# Side-chain replacements in a minibinder for an EF-Tu-like domain

The target is a protein from Mycobacteriaceae that contains a domain resembling translation elongation factor EF-Tu.

Target sequence: MFQLTVQDVFVIKGRGLVATGRVELGEVRVGDEVRINGARAVAVDAIELFRKKTEHAVAGENVGLLFTGLQRSDVSPGDVLSAGGTDLAAGGVEVRL

Starting binder, 79 residues: SRMERLERAVEEAIASGDPDKGRDVVQRLLDAAMDPGVSVENLRKLAQLVLQIATGFGGHPSFLIIFFPLMQLVREKEQ

Computed backbone of the complex, before any changes:
Amino acid sequence: MFQLTVQDVFVIKGRGLVATGRVELGEVRVGDEVRINGARAVAVDAIELFRKKTEHAVAGENVGLLFTGLQRSDVSPGDVLSAGGTDLAAGGVEVRL
Amino acid sequence: SRMERLERAVEEAIASGDPDKGRDVVQRLLDAAMDPGVSVENLRKLAQLVLQIATGFGGHPSFLIIFFPLMQLVREKEQ
Repeated sequence: MFQLTVQDVFVIKGRGLVATGRVELGEVRVGDEVRINGARAVAVDAIELFRKKTEHAVAGENVGLLFTGLQRSDVSPGDVLSAGGTDLAAGGVEVRL
Repeated sequence: SRMERLERAVEEAIASGDPDKGRDVVQRLLDAAMDPGVSVENLRKLAQLVLQIATGFGGHPSFLIIFFPLMQLVREKEQ
């Protein structure tokens, strides 16, 4: 299970796209597949924390997620990145309740 | 020069208080840093400018996240 709302998006030429935000639910590891707004799936290629590159991030941490499989138009601030979706998709945590 | 224009852009973004302008300037700094011909000296200056703008926005988390990988790149090129 994982959820992050995108705060900012940056493009690093030759490397990929970095989406920044705070991990709101669960955790994410390098190599995990995440979905943009519950739809398009993409793999996390790297995770940046303050002062270090890491393989794993948990709820409460501010991170940058690197994606080599996305273009700038594929993600915007406010988009939600999620994985493991059982709680999120099944009517778990949500603003509609 | 190009570096002088980027320095002024950082100062203007901070003075504006507008994080969207800050994000745009950080993207410009990133673009310059990833130019294949960038010197180690200019790369260091670009990383410092990202820190300056992050600090000017109160330690903006997104901008700080960008600063640290840039500093890692500087260290790698300096050996």

The site consists of β-strands and adjoining loops. It includes target residues Q7 to K13, T20, F50, R51 and N62 to G64, and the binder meets it with helices 2 and 4. Every structure and outcome here is computed, with no confirmation by experiment.

Each variant makes one replacement in the binder and is compared with the baseline, the best design so far.

## F67Y

Binder F67, on helix 4, has no consistent contact with the target. Would you rate F67Y as positive, negative or null for predicted affinity?

Null, most likely, so the baseline stays. Tyrosine finds no partner either, which probably leaves its hydroxyl nothing to contribute. Binder L30 loses contact with target F10 at no evident cost.

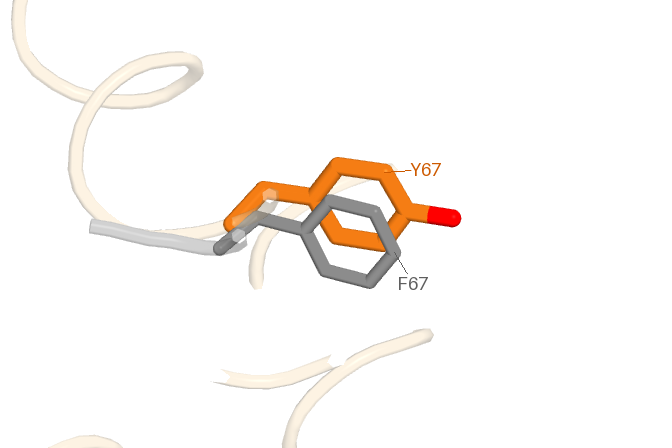
F67Y, with the old side chain gray and the new one orange; target residues, blue in these close-ups, are too distant to appear here. In every panel, a dashed line is a polar contact in that particular model; a bond that most other predictions lack is treated as absent in the text.

## H60Y

Binder H60 sits in a loop and grazes target Q7 and D8. What does H60Y do to the predicted strength of the complex?

Nothing notable, and histidine stays. Tyrosine hydrogen-bonds to both residues and rests against Q7. These bonds may merely substitute for bonds to water.

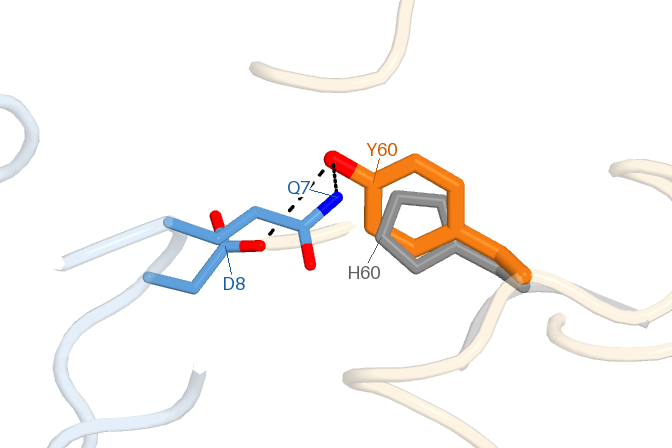
H60Y with target Q7 and D8.

## Q27F

Binder Q27, on helix 2, lies against target V11 and hydrogen-bonds to its backbone. In the model, does Q27F tighten or loosen the complex?

It loosens the modelled complex greatly and is dropped. No reliable binding arrangement emerges. A phenyl ring cannot supply glutamine's hydrogen bond, though its bulk could also be responsible.

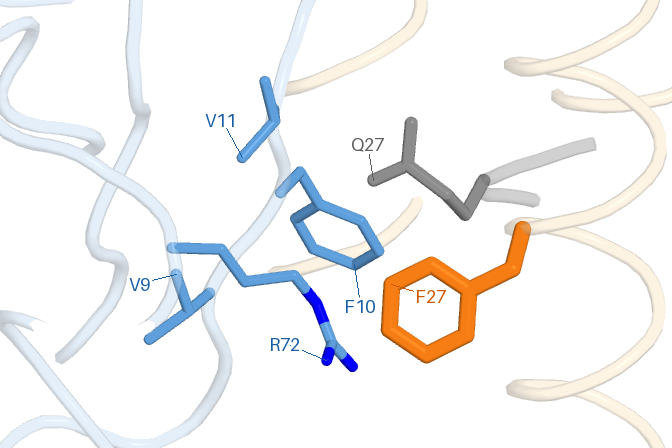
Q27F with target V9, F10, V11 and R72.

## Q72R

Binder Q72, on helix 4, makes no lasting contact with the target. Would you expect Q72R to improve, impair or maintain binding?

It improves predicted binding, and this variant becomes the baseline. Arginine forms a salt bridge with target E48. Its length and positive charge probably let a previously idle position reach the carboxylate.

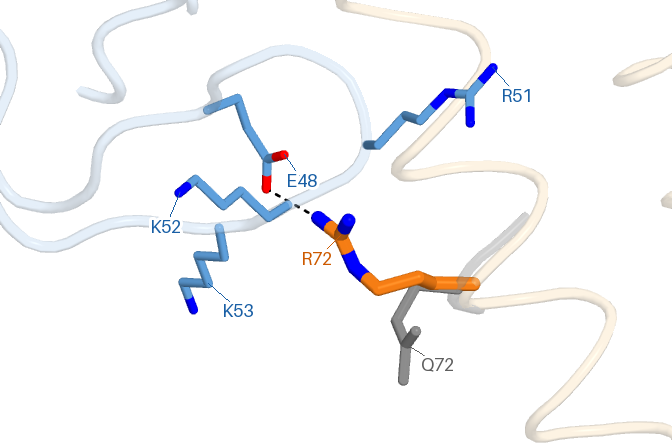
Q72R with target E48, R51, K52 and K53.

## Q27M

Binder Q27 still holds the backbone of target V11. Is Q27M positive, negative or null for predicted affinity?

Strongly negative, most likely, so glutamine stays. Again the binder's placement becomes uncertain. Methionine is flexible and close to glutamine in size, so the missing amide explains both results here better than bulk does.

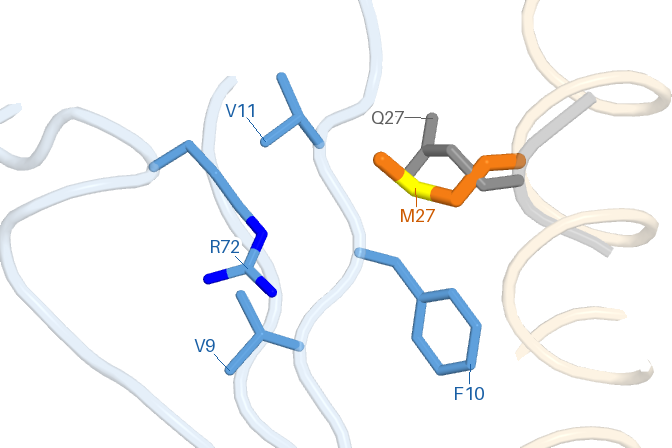
Q27M with target V9, F10, V11 and R72.

## L30A

Binder L30, on helix 2, nestles against target F10 and I12. What does L30A do to the computed strength of the complex?

It weakens the modelled complex, and leucine stays. Alanine only brushes I12, and is presumably too short to cover this hydrophobic patch.

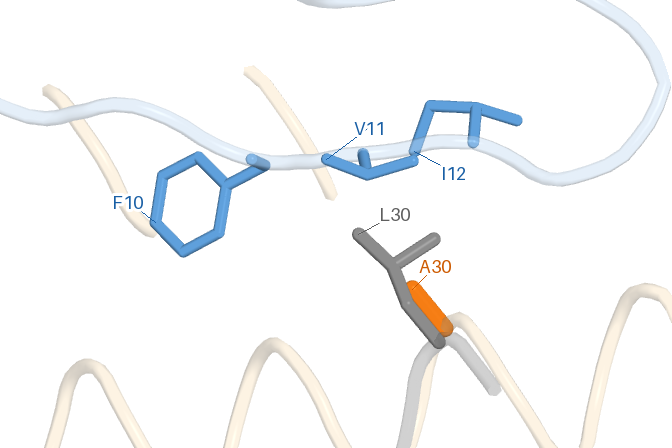
L30A with target F10, V11 and I12.

## L73E

Binder L73, on helix 4, lightly touches target R15. Does L73E tighten or loosen the modelled complex?

Neither; the prediction is essentially unchanged, and the baseline stands. Glutamate makes no stable contact, while binder S62 gains one with target F10. A nearby opposite charge does not guarantee a salt bridge.

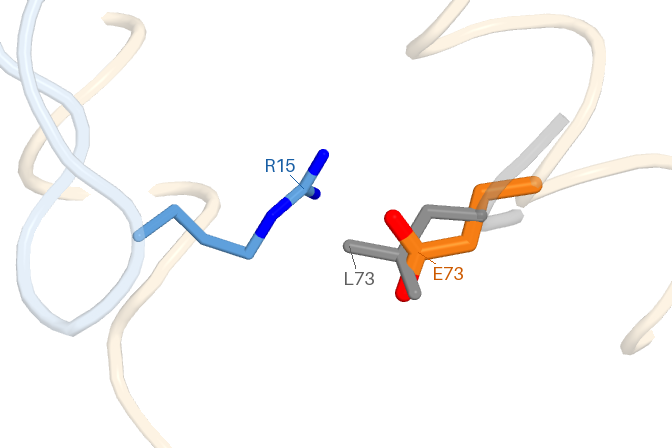
L73E with target R15.

## D31E

Binder D31, on helix 2, is in faint contact with target V11 and K13. Is D31E likely to improve, impair or maintain predicted binding?

It likely impairs it severely and is set aside. Glutamate keeps the charge but holds no target contact. Binder L30 also loses target I12, and binder I65 loses target T20. The extra methylene may shift how the binder sits, though the faint original contacts hardly explain so large an effect.

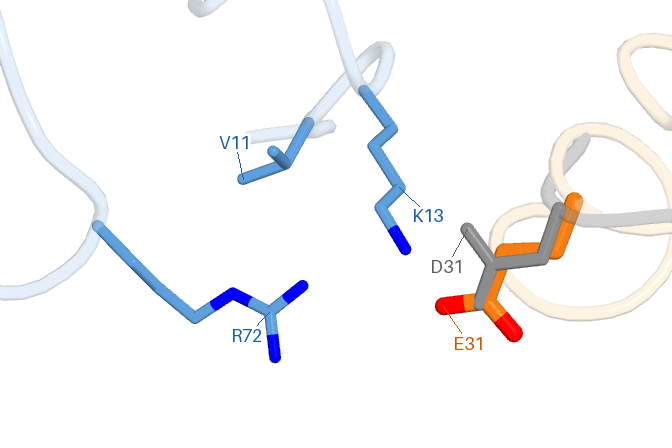
D31E with target V11, K13 and R72.

## S62H

Binder S62, on helix 4, fits against target D8 and T20 and hydrogen-bonds to both. How would you rate S62H for predicted affinity: positive, negative or null?

Strongly negative, most likely, so serine stays. Histidine keeps those bonds, adds bonds to target Q7 and N62, and touches G21. But binder I65 loses target T20, F50 and N62, gaining only G64. The ring seems to win its contacts by displacing a hydrophobic neighbor.

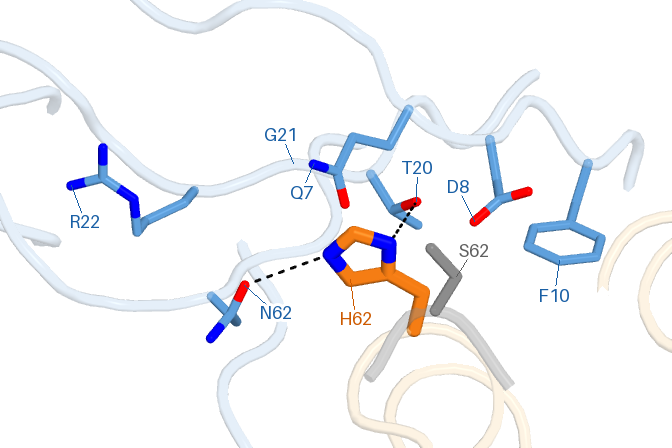
S62H with target Q7, D8, F10, T20, G21, R22 and N62.

## R23F

Binder R23, on helix 2, lies along target D8 and F10 and forms a salt bridge with D8. What does R23F do to the predicted strength of the complex?

It weakens it sharply, and arginine stays. The model no longer places the binder convincingly. Arginine offers both a hydrocarbon stem for F10 and a charge for D8, and phenylalanine's inability to pair with the acid is a plausible cause.

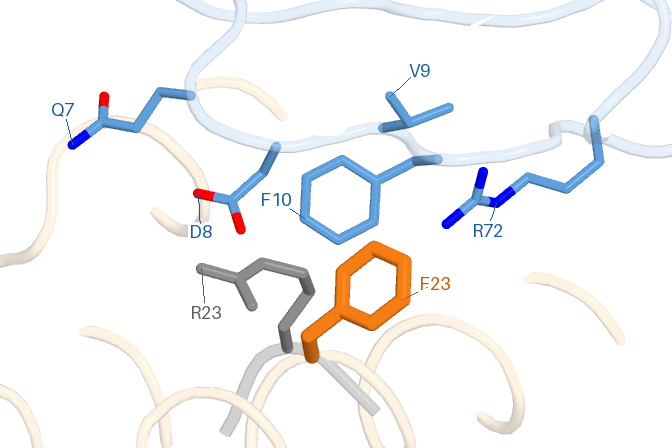
R23F with target Q7, D8, V9, F10 and R72.

## F68Y

Binder F68, on helix 4, leans on target F50 and R51 in a loop. In the model, does F68Y tighten or loosen the complex?

Neither; the modelled complex holds about as well, and phenylalanine stays. Tyrosine keeps the same partners, suggesting that the ring makes the contact and the hydroxyl is simply tolerated.

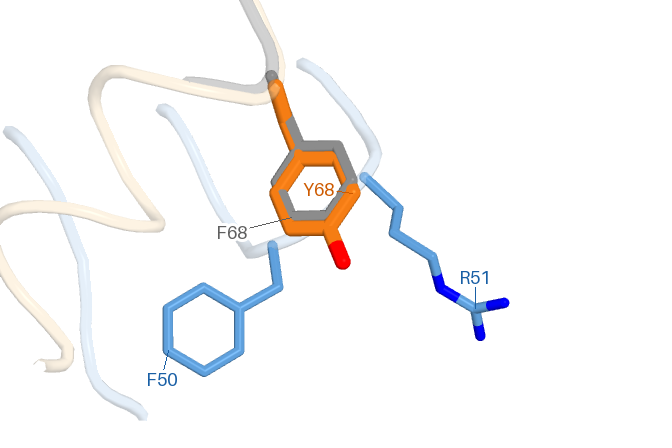
F68Y with target F50 and R51.

## S62Y

Binder S62 uses its hydroxyl to bond with target D8 and T20. Would you expect S62Y to improve, impair or maintain binding?

It impairs predicted binding heavily and is discarded. Tyrosine bonds instead to target N62 and the backbone of R22, and contacts Q7, T20 and G21. Binder I65 loses target T20 and F50, so a large ring again appears to disturb the neighboring fit.

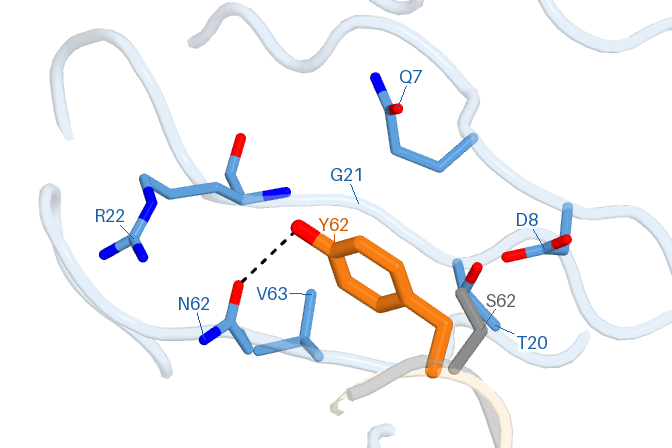
S62Y with target Q7, D8, T20, G21, R22, N62 and V63.

## I66Q

Binder I66, on helix 4, presses against target F10. Is I66Q positive, negative or null for predicted affinity?

Strongly negative, most likely, and isoleucine stays. The variant has no dependable docked position. An amide beside F10 would probably give up its water without finding new hydrogen-bond partners.

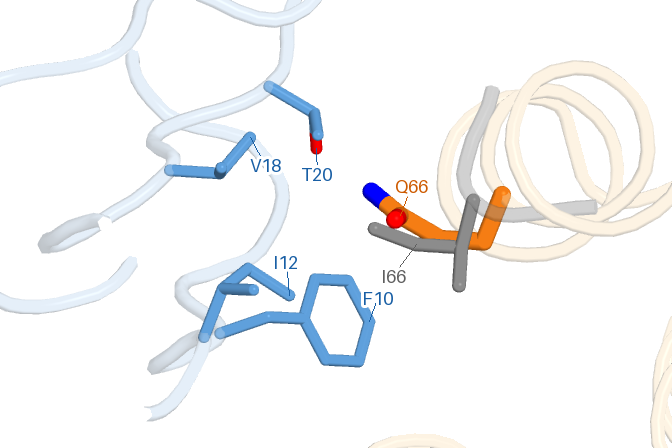
I66Q with target F10, I12, V18 and T20.

## S62T

Binder S62 sits close against target D8 and T20, and threonine adds just a methyl group. What does S62T do to the computed strength of the complex?

It weakens the modelled complex greatly, so serine stays. Threonine touches target Q7, D8 and T20 but bonds only to D8. Binder L30 loses target I12, and binder I65 loses target T20. That last loss is common to histidine, tyrosine and threonine, suggesting there is no room for anything larger than serine.

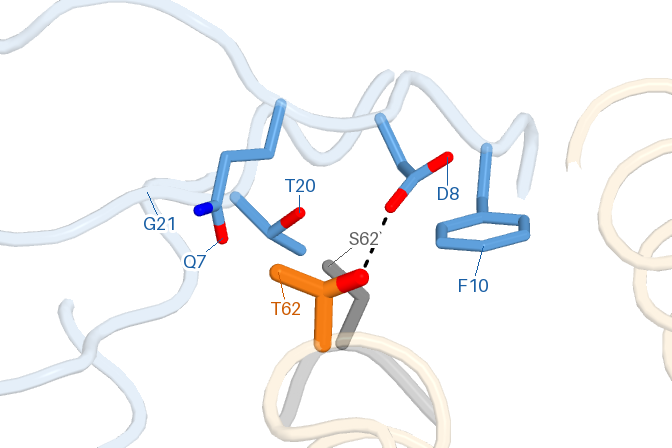
S62T with target Q7, D8, F10, T20 and G21.

## F63E

Binder F63, on helix 4, also rests on target F10. Does F63E tighten or loosen the modelled complex?

It loosens it drastically in the prediction and is dropped. No trustworthy arrangement is found. Exchanging an aromatic contact for a charge probably makes this hydrophobic surface costly to bury.

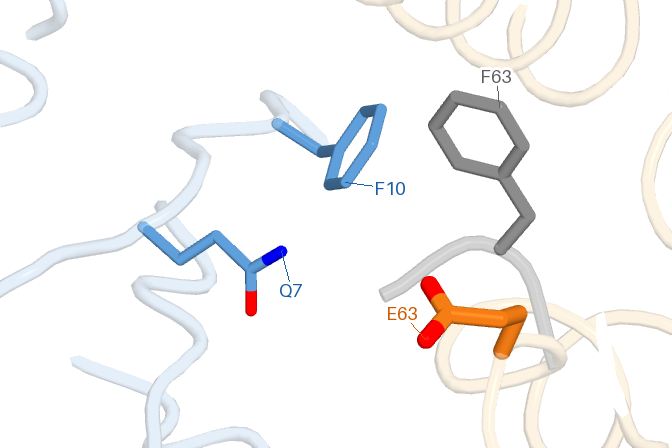
F63E laid onto the baseline's pose, with target Q7 and F10.

## D31N

Binder D31 skims target V11 and K13. Is D31N likely to improve, impair or maintain predicted binding?

It likely impairs it, and aspartate stays. Asparagine has a similar shape but no charge, and retains only the light touch on V11. Since glutamate also loses K13, the position may need both a negative charge and a short reach, although these slight contacts are thin evidence.

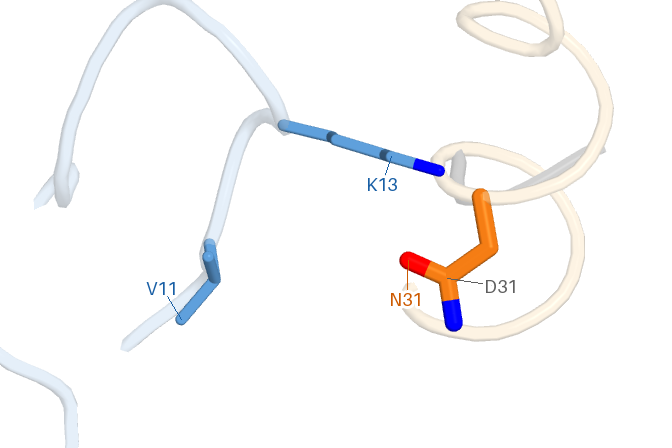
D31N with target V11 and K13.

## P69F

Binder P69, within helix 4, lies against target E48. Would you rate P69F as positive, negative or null for predicted affinity?

Positive, most likely, and this variant becomes the baseline, retaining Q72R. Phenylalanine contacts target I12 instead of E48, while binder L30 loses target F10. The ring probably extends the hydrophobic cover over I12. Removing proline may also steady the helix, and this variant cannot separate the two effects.

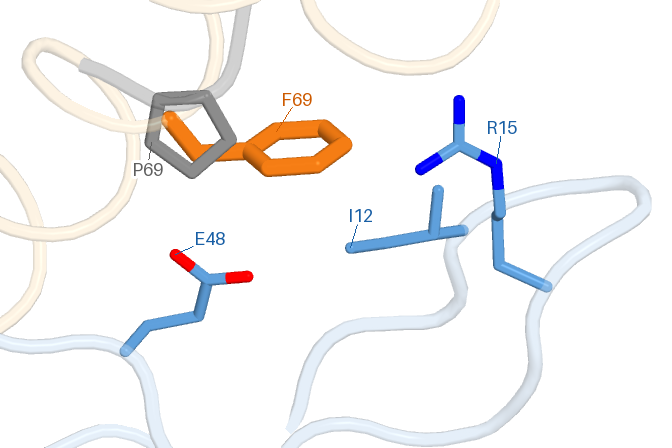
P69F with target I12, R15 and E48.

## I65K

Binder I65, on helix 4, now sits against target T20, N62 and V63. What does I65K do to the predicted strength of the complex?

It weakens it greatly, and isoleucine stays. Lysine touches target T20, F50 and N62 but loses V63 and forms no salt bridge. Binder P61 also loses target N62. A flexible, charged chain probably fills this space less well than a compact, branched one.

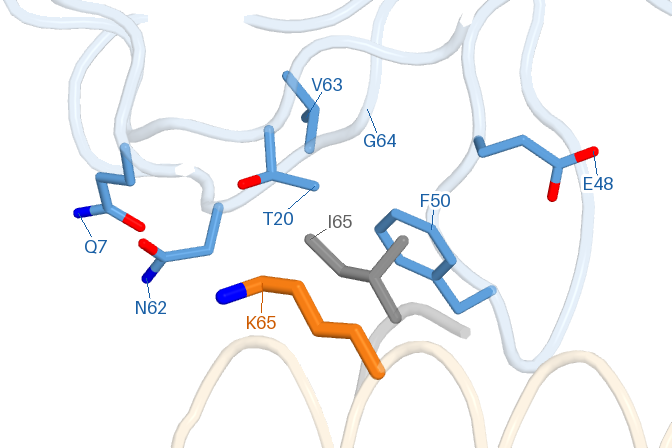
I65K with target Q7, T20, E48, F50, N62, V63 and G64.

## The resulting design

The best design carries Q72R+P69F. It is predicted to bind far better than the starting binder, and its interface is modelled with confidence.

Final sequence: SRMERLERAVEEAIASGDPDKGRDVVQRLLDAAMDPGVSVENLRKLAQLVLQIATGFGGHPSFLIIFFFLMRLVREKEQ

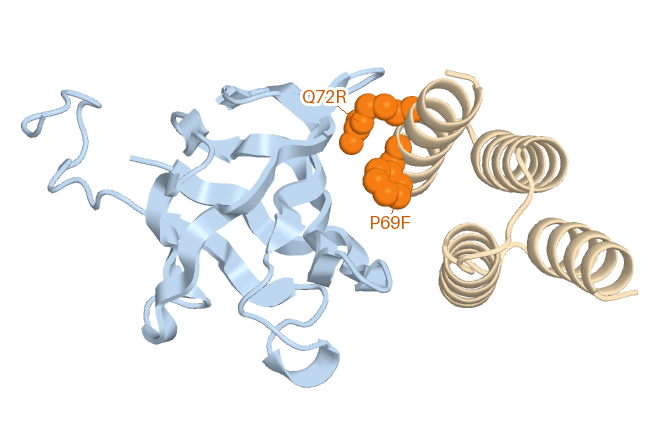
The final complex, with the target pale blue, the binder pale orange and the side chains of Q72R+P69F as orange spheres.

## What this target wants from a binder

The predictions favor hydrophobic cover over target F10 and I12. Binder F63 and I66 lie on F10, as does the untested V26. Binder L30 and F69 lie on I12, alongside the untested M34. Nearby, binder position 65 favors isoleucine against target T20, N62 and V63, and position 68 accepts phenylalanine or tyrosine against target F50 and R51.

Around this patch, they favor precisely placed polar groups: binder R23 paired with target D8, binder R72 paired with target E48, and the amide of binder Q27 on the backbone of target V11. Binder position 62 prefers serine beside target D8 and T20, and position 31 prefers aspartate near target K13.

They disfavor polar or charged replacements at binder positions 63, 65 and 66, nonpolar ones at 23 and 27, shortening at 30 and enlargement at 62. Even conservative changes at 31 are costly, whereas those tried at 60, 67 and 73 make little difference. Extra hydrogen bonds alone bring no predicted gain, and can accompany a large loss when the hydrophobic contacts beside them give way.